Redesigning a Nanobody Against Proline-Rich Protein 6

Target, proline-rich protein 6 (possibly one domain of it): MSTMSKLVEKKGSCHCGRVRFTVDLPTEVTVVDCNCSICQRKGGPHLIVSQSRFRLDPESDQFLTKYQFGTKTAQHFFCNVCGVHPFSIPRSNPDGWDLHVGCLEDVGDIQITVEPFDGQNWEQQRSLAHLSSES
Starting nanobody: QVQLVESGGGLVQAGGSLRLSCAASGFILDISALAWYRQAPGKEREWVAAIFVNIELIRYADSVKGRFTISRDNAKNTVYLQMNSLKPEDTAVYYCNVYLKVRGEPYGHYWGQGTQVTVSA

This is the structural model for those sequences.
């Protein structure tokens, strides 16, 4: 008999607070530590969630800049005032959100497991689709 | 004075289509986000669809994804909601919301008065 995961609402932001969002998380999450060129520059692990669990404050839109490169599949967003990258729409999960864990607030009650992902060898990696398929 | 006026609501049978419009008037300096919300009797207002203008992102609630399309016409300051394959559970008052800036004011949310959509079985 399966047990449904309880979701808790967490807030997140860039450093200056102009980009703000909320996310519904289970109390145990797996985060991804990717070694691709842009993830190395962002630093820190990131958390992939489904579309239904993430809400971007509309006030934040004017403070975001979108960055794309290569195939332009992924959409990377950063605060155009403080420079922090709070989230992206990743290549691995185009129907989800990829959150920078360092931008989440008050996550001490969340158990975090870090899994490496070899983004430098993308074509040889396992699918991450299961990380954005949960409502 | 900013004024938002919704139109295009009405009565339609299940499986049918409606196109809602929301025309914004007044001296608008910038529009950051446009959205549709809906409220069924006895329920809280819920988000349906949004355009985030600067980051060029369109989002839909799971319940309407694939059936509804949000769009805008910058020249007319108008946002649209094309609603296809309508279901009785889509029955609600639909509201537009625009996050915009007028001269001398910070950005703020402006709401229309709503337009009724009724979907009969």

The binder is a nanobody, a single antibody domain that meets its target mainly through three loops, CDR1, CDR2 and CDR3. Residues are counted straight along each chain as shown, not by an antibody numbering scheme. Every structure and every outcome described here was computed; nothing was measured in a laboratory.

In the starting model, CDR2 does most of the work. The binder's Phe52 packs against the target's Leu56, Pro58 and Asp61. Asn54 hydrogen-bonds to Asp61 through its backbone, and its side chain bonds to the backbone of Asp61 and Leu64. Ile55 sits against Leu64 and Phe77, Glu56 forms a salt bridge with Lys66, and Leu57 rests on Ile89 and Trp97. Arg59 hydrogen-bonds to Gln51 and packs on Gln51 and Trp97. From CDR1, Ser32 hydrogen-bonds to Asp61. From CDR3, Tyr99 lies on Pro58 and Glu59, Tyr107 on Gln62, and His109 on Pro58. The site is therefore mixed: greasy patches beside charged and polar residues.

Each variant below changed the best design so far, called the template, and was compared with it.

The first variant carried a single mutation, E56W, and the result was a predicted loss. In the template, Glu56 in CDR2 pairs its negative charge with the positive charge of the target's Lys66. Tryptophan is bulky and uncharged, so it cannot form that salt bridge, which may be part of the cost. The variant's own placement on the target was too uncertain to read contacts from. The starting design remained the template.

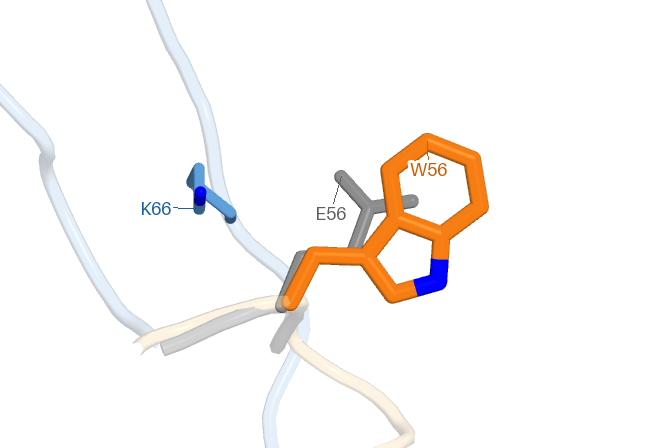
Close-up of E56W, with the old side chain in gray, the new one in orange and the target's residue, Lys66, in blue. Throughout, dashed lines are the polar contacts of just the one model drawn; only those that persist from model to model count as bonds in the text.

Next came S32L in CDR1 together with F52M in CDR2, for a large predicted gain. Ser32 had hydrogen-bonded to the target's Asp61; Leu32 gave that up and packed on Glu59 and Gln62 instead. Met52 kept Phe52's contacts with Leu56 and Asp61 but lost Pro58. Elsewhere, Arg59 moved from packing on Gln51 to Asp95, where it also bonded to the backbone, and Tyr107 shifted from Gln62 to Glu59. The Glu56 salt bridge with Lys66 disappeared, so that bridge was not essential to a better prediction. Leucine's larger nonpolar surface may have helped, but the two mutations were not separated. Both entered the template.

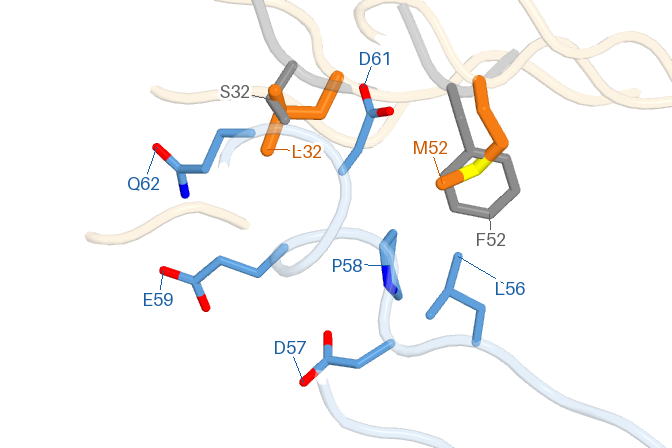
Close-up of F52M and S32L, with the target's Leu56, Asp57, Pro58, Glu59, Asp61 and Gln62.

I55N, tried alone, brought a large predicted loss. Ile55, in the middle of CDR2, packs on the target's Leu64 and Phe77, while its backbone now hydrogen-bonds to both Asp61 and Lys66. Asparagine is polar and a poor match for two nonpolar neighbors, which probably explains much of the drop. The new side chain could not be placed reliably, so its contacts are unknown. Ile55 stayed.

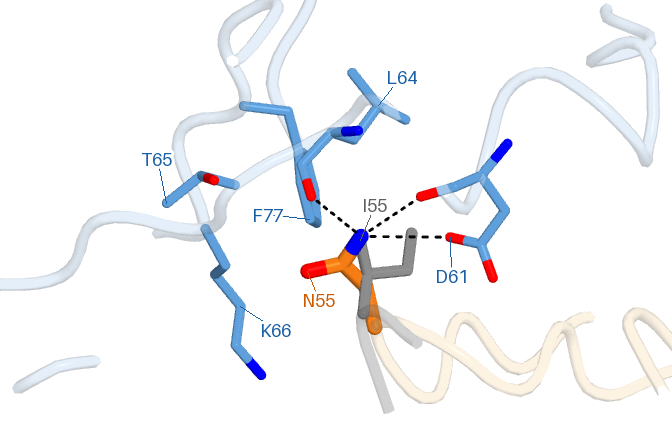
Close-up of I55N, with the target's Asp61, Leu64, Thr65, Lys66 and Phe77.

One residue earlier, N54R was also tested by itself, and it too gave a large predicted loss. Asn54 makes a compact set of polar contacts: its backbone bonds to the target's Asp61, and its side chain bonds to the backbone of Asp61 and Leu64 while packing on Asp61. Arginine's positive charge might seem welcome beside an aspartate, but it is a much larger side chain, and the size may be what this spot tolerates poorly. The predicted complex was not settled enough to show where it went. The template kept Asn54.

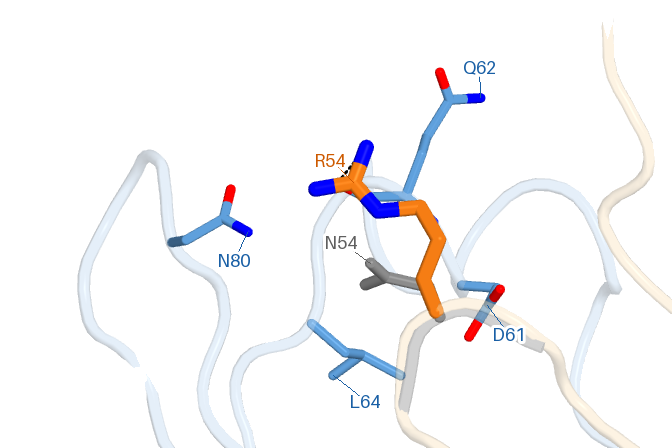
Close-up of N54R, with the target's Asp61, Gln62, Leu64 and Asn80.

A pair followed, R59S in CDR2 and Y107T in CDR3, with a large predicted loss. Arg59 hydrogen-bonds to the target's Gln51 and to the backbone of Asp95 and Gly96, and packs on Asp95 and Trp97. Tyr107 packs on Glu59. Both replacements are much smaller, so they probably could not cover the same ground, though no dependable placement was available to confirm it. Nor can the loss be divided between them. Neither mutation was kept.

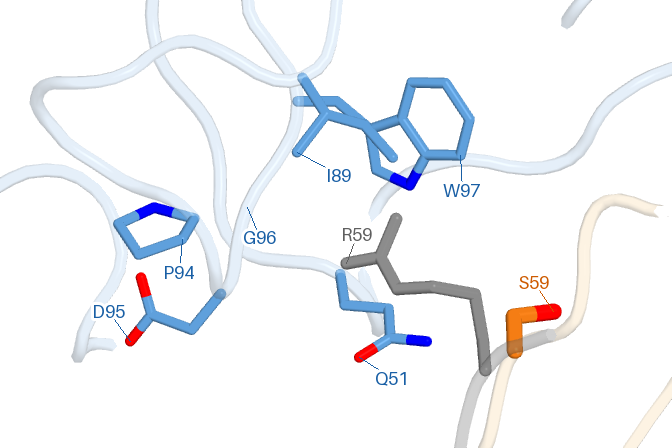
Close-up of R59S, with the target's Gln51, Ile89, Pro94, Asp95, Gly96 and Trp97.

N54R returned in the next variant, now joined by I55K, and the pair produced a large predicted loss. Asn54 had been holding its polar contacts with the target's Asp61 and Leu64, and Ile55 its nonpolar ones with Leu64 and Phe77. A charged lysine is an unlikely partner for leucine and phenylalanine. Still, N54R had already done badly alone, so this result says little about I55K specifically, and the interface was again predicted without confidence. The template was unchanged.

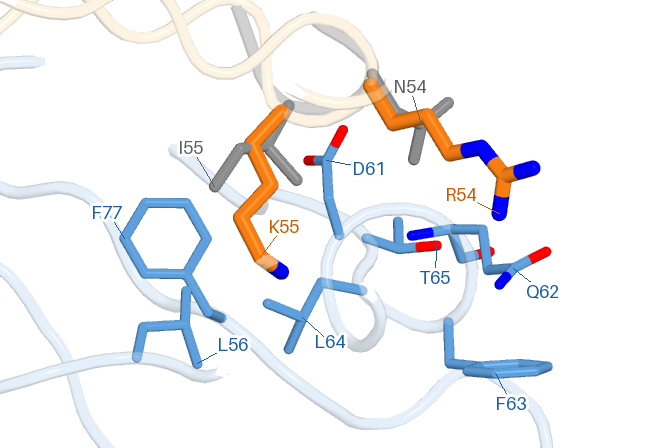
Close-up of I55K and N54R, with the variant laid onto the earlier design's pose and the target's Leu56, Asp61, Gln62, Phe63, Leu64, Thr65 and Phe77 drawn.

Y99F, a single change in CDR3, gave a predicted gain. Phenylalanine is tyrosine without its hydroxyl group, and both residues packed on the target's Pro58 and Glu59. The contacts therefore do not explain the improvement. One possibility is that the hydroxyl, which formed no hydrogen bond with the target, was a small burden in this spot. Phe99 joined Leu32 and Met52 in the template.

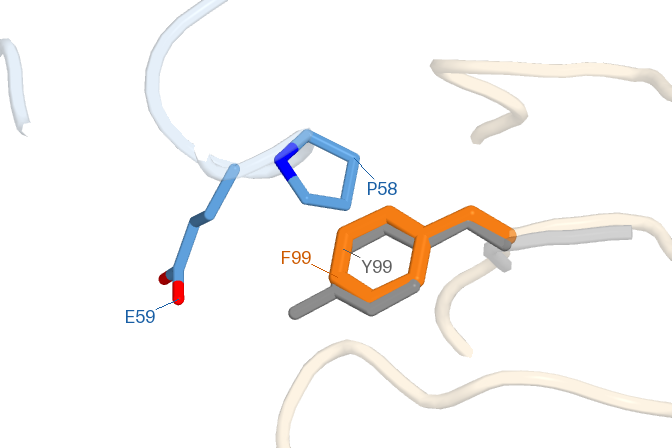
Close-up of Y99F, with the target's Pro58 and Glu59.

I55V and V102A were then combined, and the outcome was a predicted loss. Val55 retained every listed contact of Ile55: the backbone bonds to the target's Asp61 and Lys66, and the packing on Leu64 and Phe77. Residue 102, in CDR3, had no steady contact with the target before or after. Valine is slightly smaller than isoleucine and may fill the space less well, but the contacts show no such defect, and V102A could have contributed. Both positions kept their template residues.

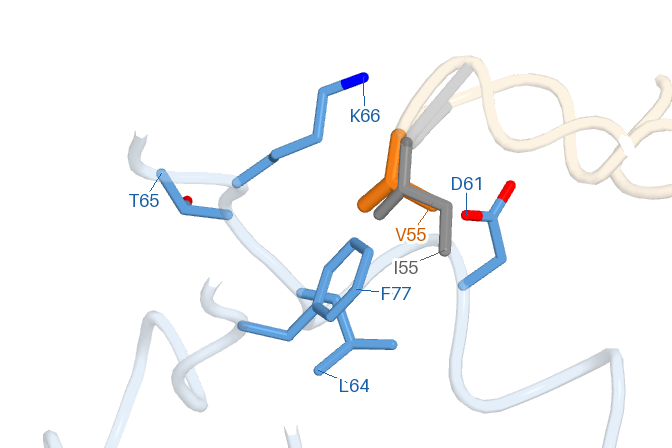
Close-up of I55V, with the target's Asp61, Leu64, Thr65, Lys66 and Phe77.

The following variant changed four residues, A33V, I55V, F99D and Y107N, and suffered a large predicted loss. Ala33 in CDR1 only grazes the target's Pro58, whereas Ile55 packs on Leu64 and Phe77, Phe99 on Pro58 and Glu59, and Tyr107 on Glu59. F99D places a negative charge where the neighbor is a negatively charged glutamate, a likely source of repulsion. With four changes and no trustworthy placement, the damage cannot be assigned to any one of them. None was carried forward.

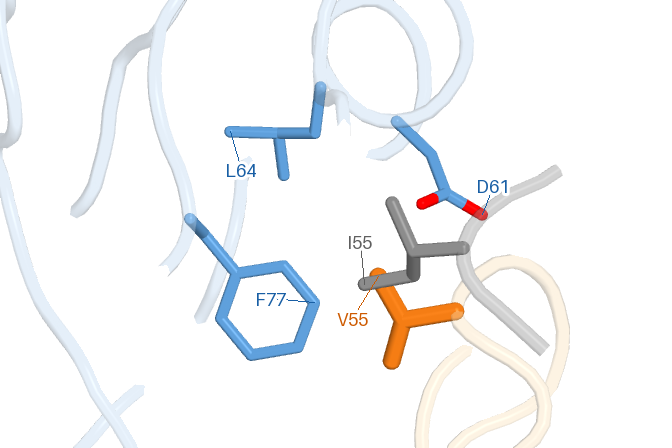
Close-up of I55V from the variant that also carried A33V, F99D and Y107N, with the target's Asp61, Leu64 and Phe77.

L57Y in CDR2 and Y107R in CDR3 came as a pair, and the prediction was a large loss. Leu57 packs on the target's Ile89 and Trp97, and Tyr107 on Glu59. Tyrosine is bulkier than leucine and carries a polar hydroxyl, so it may suit that nonpolar contact less well. Arginine's charge could in principle have complemented Glu59, yet any such benefit did not rescue the pair. No clear binding arrangement emerged, and the two effects remain entangled. The template stood.

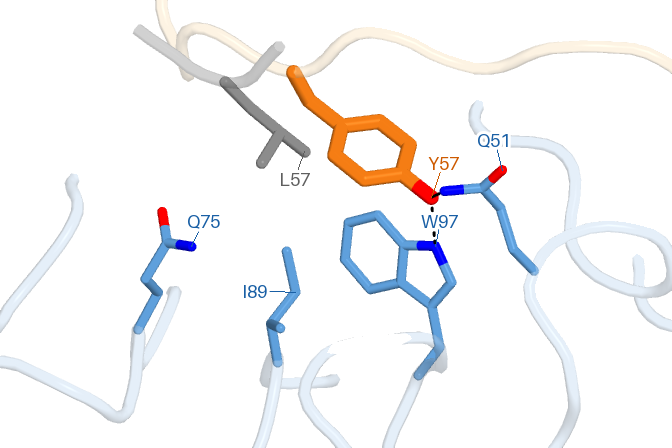
Close-up of L57Y, with the target's Gln51, Gln75, Ile89 and Trp97.

In another pairing, D30S in CDR1 accompanied N54R, and a large predicted loss resulted. This time the new side chain could be seen clearly. Arg54 kept all of Asn54's contacts with the target's Asp61 and Leu64 and added packing on Gln62. Residue 30 made no steady contact either way. The only listed loss was Arg59's packing on Trp97, which seems too little to account for so large a drop. An arginine can thus appear well connected here and still be predicted to bind worse. Asp30 and Asn54 both remained.

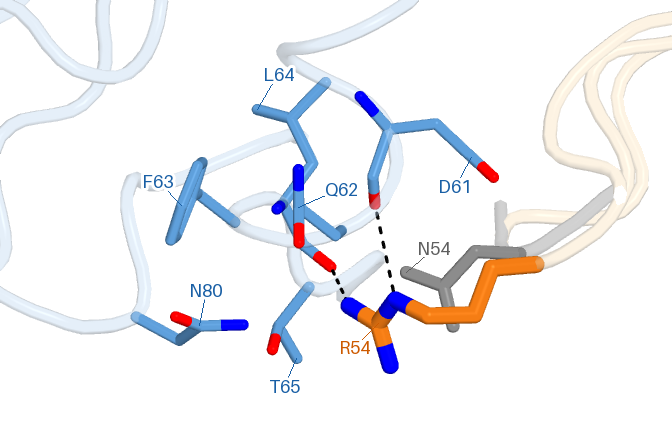
Close-up of N54R from the variant that also carried D30S, with the target's Asp61, Gln62, Phe63, Leu64, Thr65 and Asn80.

Four mutations arrived together in L34M, M52F, K101R and V102A, and the result was a predicted gain. M52F restored the starting residue, which now packed on the target's Leu56 and Pro58, where Met52 had touched Leu56 and Asp61. An aromatic ring often packs well against proline, which may have helped. Residues 34, 101 and 102 had no steady target contact before or after. Leu57 gained packing on Phe77, and Arg59 gained packing on Gln51 and a bond to the backbone of Pro94, while Tyr60 lost a backbone bond to Gln51. No single mutation can claim the credit. All four went into the template, alongside Leu32 and Phe99.

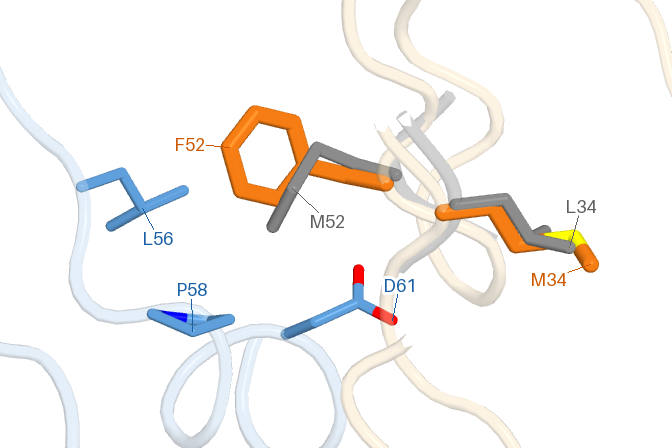
Close-up of M52F and L34M, with the target's Leu56, Pro58 and Asp61.

L32S, M34L, F99Y and L100A formed the next set, which gave a large predicted loss. The first three restored starting residues. Ser32 regained its hydrogen bond to the target's Asp61 but gave up Leu32's packing on Glu59 and Gln62. Tyr99 touched the same residues as Phe99, and positions 34 and 100 made no steady contact. Ala33 gained packing on Pro58, and Phe52 on Asp61. Against that, Trp47 lost Gln51, Leu57 lost Phe77, and Arg59 lost its bond to Gln51. The recovered hydrogen bond evidently did not compensate, although the separate contributions are unknown. The template kept its residues at all four positions.

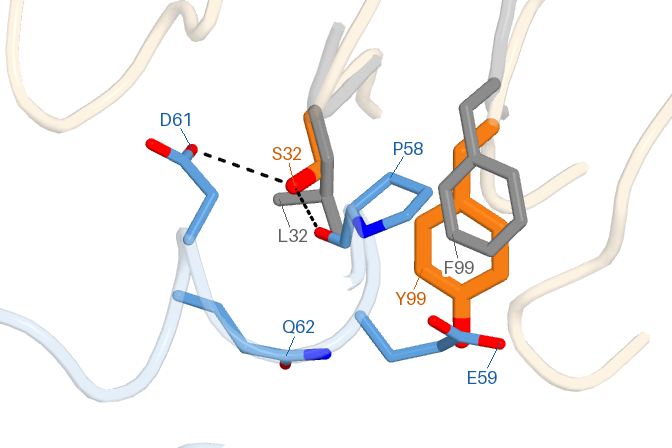
Close-up of L32S and F99Y, with the target's Pro58, Glu59, Asp61 and Gln62.

Position 32 was then changed alone, by L32Y, with a large predicted loss. Tyr32 still packed on the target's Gln62 but no longer on Glu59. Tyr107 gained a hydrogen bond to Gln62, while Leu57 lost its packing on Phe77. Tyrosine is larger and more polar than leucine, so it may fit less comfortably here, though these modest contact changes hardly explain the size of the drop. Leu32 stayed in place.

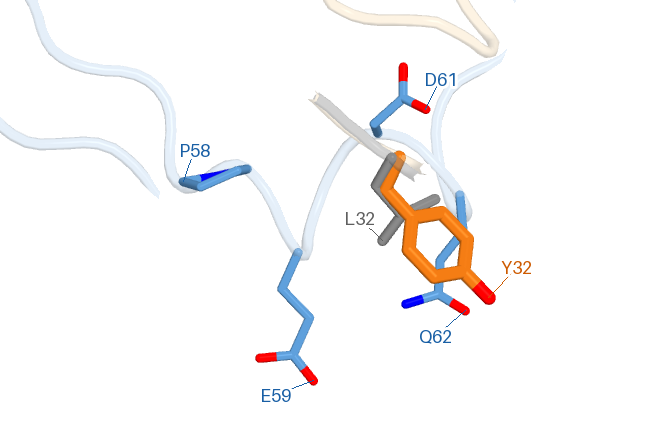
Close-up of L32Y, with the target's Pro58, Glu59, Asp61 and Gln62.

F52L and I55M, both in CDR2, were made together and led to a large predicted loss. Phe52 packs on the target's Leu56 and Pro58, and Ile55 on Leu64 and Phe77. Both replacements are nonpolar, so greasiness alone does not appear to be enough; side-chain shape probably matters too. The binding arrangement was too poorly defined to show what changed, or which mutation mattered more. Phe52 and Ile55 were retained.

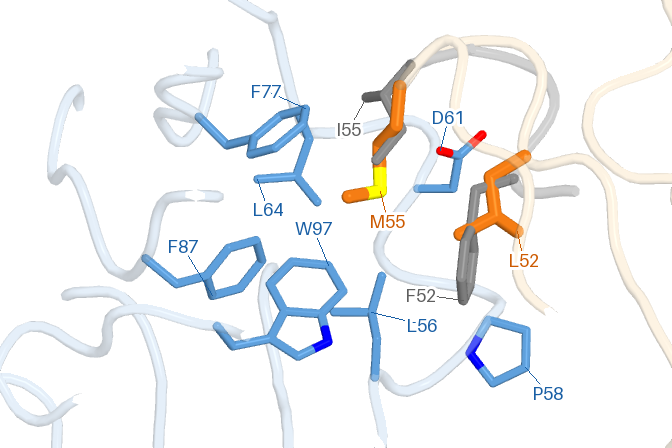
Close-up of I55M and F52L, with the target's Leu56, Pro58, Asp61, Leu64, Phe77, Phe87 and Trp97.

Another variant combined F52L, N54R, R59M and F99Y, and it too met a large predicted loss. In the template, Arg59 bonds to the target's Gln51 and to the backbone of Pro94, Asp95 and Gly96, and packs on Gln51, Asp95 and Trp97. Methionine has no charge and cannot replace those hydrogen bonds, a probable contributor. N54R had already fared badly alone, however, so the blame cannot be apportioned, and the new contacts could not be read with confidence. None of the four was adopted.

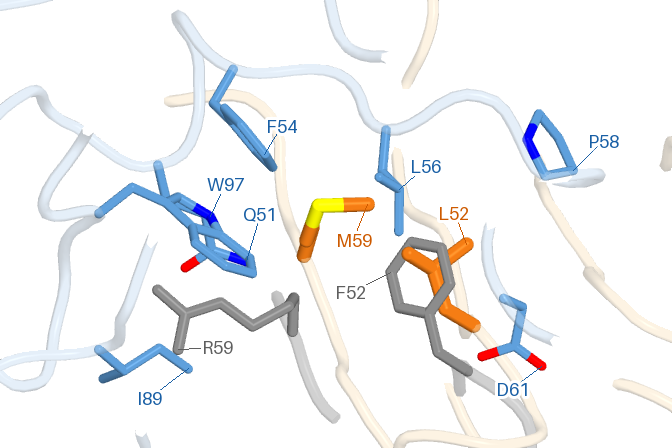
Close-up of R59M and F52L, with the target's Gln51, Phe54, Leu56, Pro58, Asp61, Ile89 and Trp97.

The best design overall was therefore the template formed by L34M, M52F, K101R and V102A. Compared with the starting nanobody, it carries S32L, L34M, Y99F, K101R and V102A, with Phe52 back in place. It is predicted to bind far better than the start, through a confidently modelled interface.

Best design: QVQLVESGGGLVQAGGSLRLSCAASGFILDILAMAWYRQAPGKEREWVAAIFVNIELIRYADSVKGRFTISRDNAKNTVYLQMNSLKPEDTAVYYCNVFLRARGEPYGHYWGQGTQVTVSA

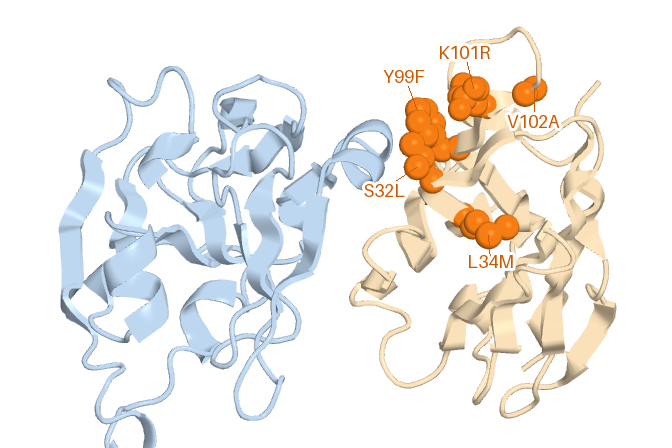
The whole final complex, with the target in pale blue, the binder in pale orange and the side chains that differ from the start shown as orange spheres.

What does this target want from a binder? The predictions favor a CDR2 that combines nonpolar packing with well-placed polar contacts. At position 55, isoleucine against Leu64 and Phe77 was never bettered: asparagine failed alone, and valine, lysine and methionine appeared only in losing combinations. At 54, the compact, polar asparagine is favored, and arginine is best avoided, having lost alone and in every combination. Arginine at 59 reaches Gln51 and the Pro94 to Gly96 loop; serine and methionine there came only with losses, always in company. Leucine at 57 suits Phe77, Ile89 and Trp97, while tyrosine lost as part of a pair.

Position 52 is less settled. Phenylalanine is in the best design and methionine was part of a large gain, but leucine appeared only in losing groups. At 56, glutamate is favored over tryptophan, even though its salt bridge is gone from the best design, where its backbone bonds to Lys66 instead.

Around Pro58, Glu59 and Gln62, the predictions favor leucine at 32 over tyrosine, and probably over serine. They favor phenylalanine at 99 over tyrosine, and a negative charge there looks unwise beside Glu59. Tyrosine at 107 is the cautious choice, since threonine, asparagine and arginine all came with losses, though never alone. The changes at 34, 101 and 102 touch nothing on the target, and their individual value remains open.

The broader lesson is that contacts are only a partial guide. Arg54 kept its hydrogen bonds and still lost, while Phe99 gained without a new contact. A useful habit is to match each side chain's size and polarity to its neighbors, then test changes one at a time wherever the reason matters.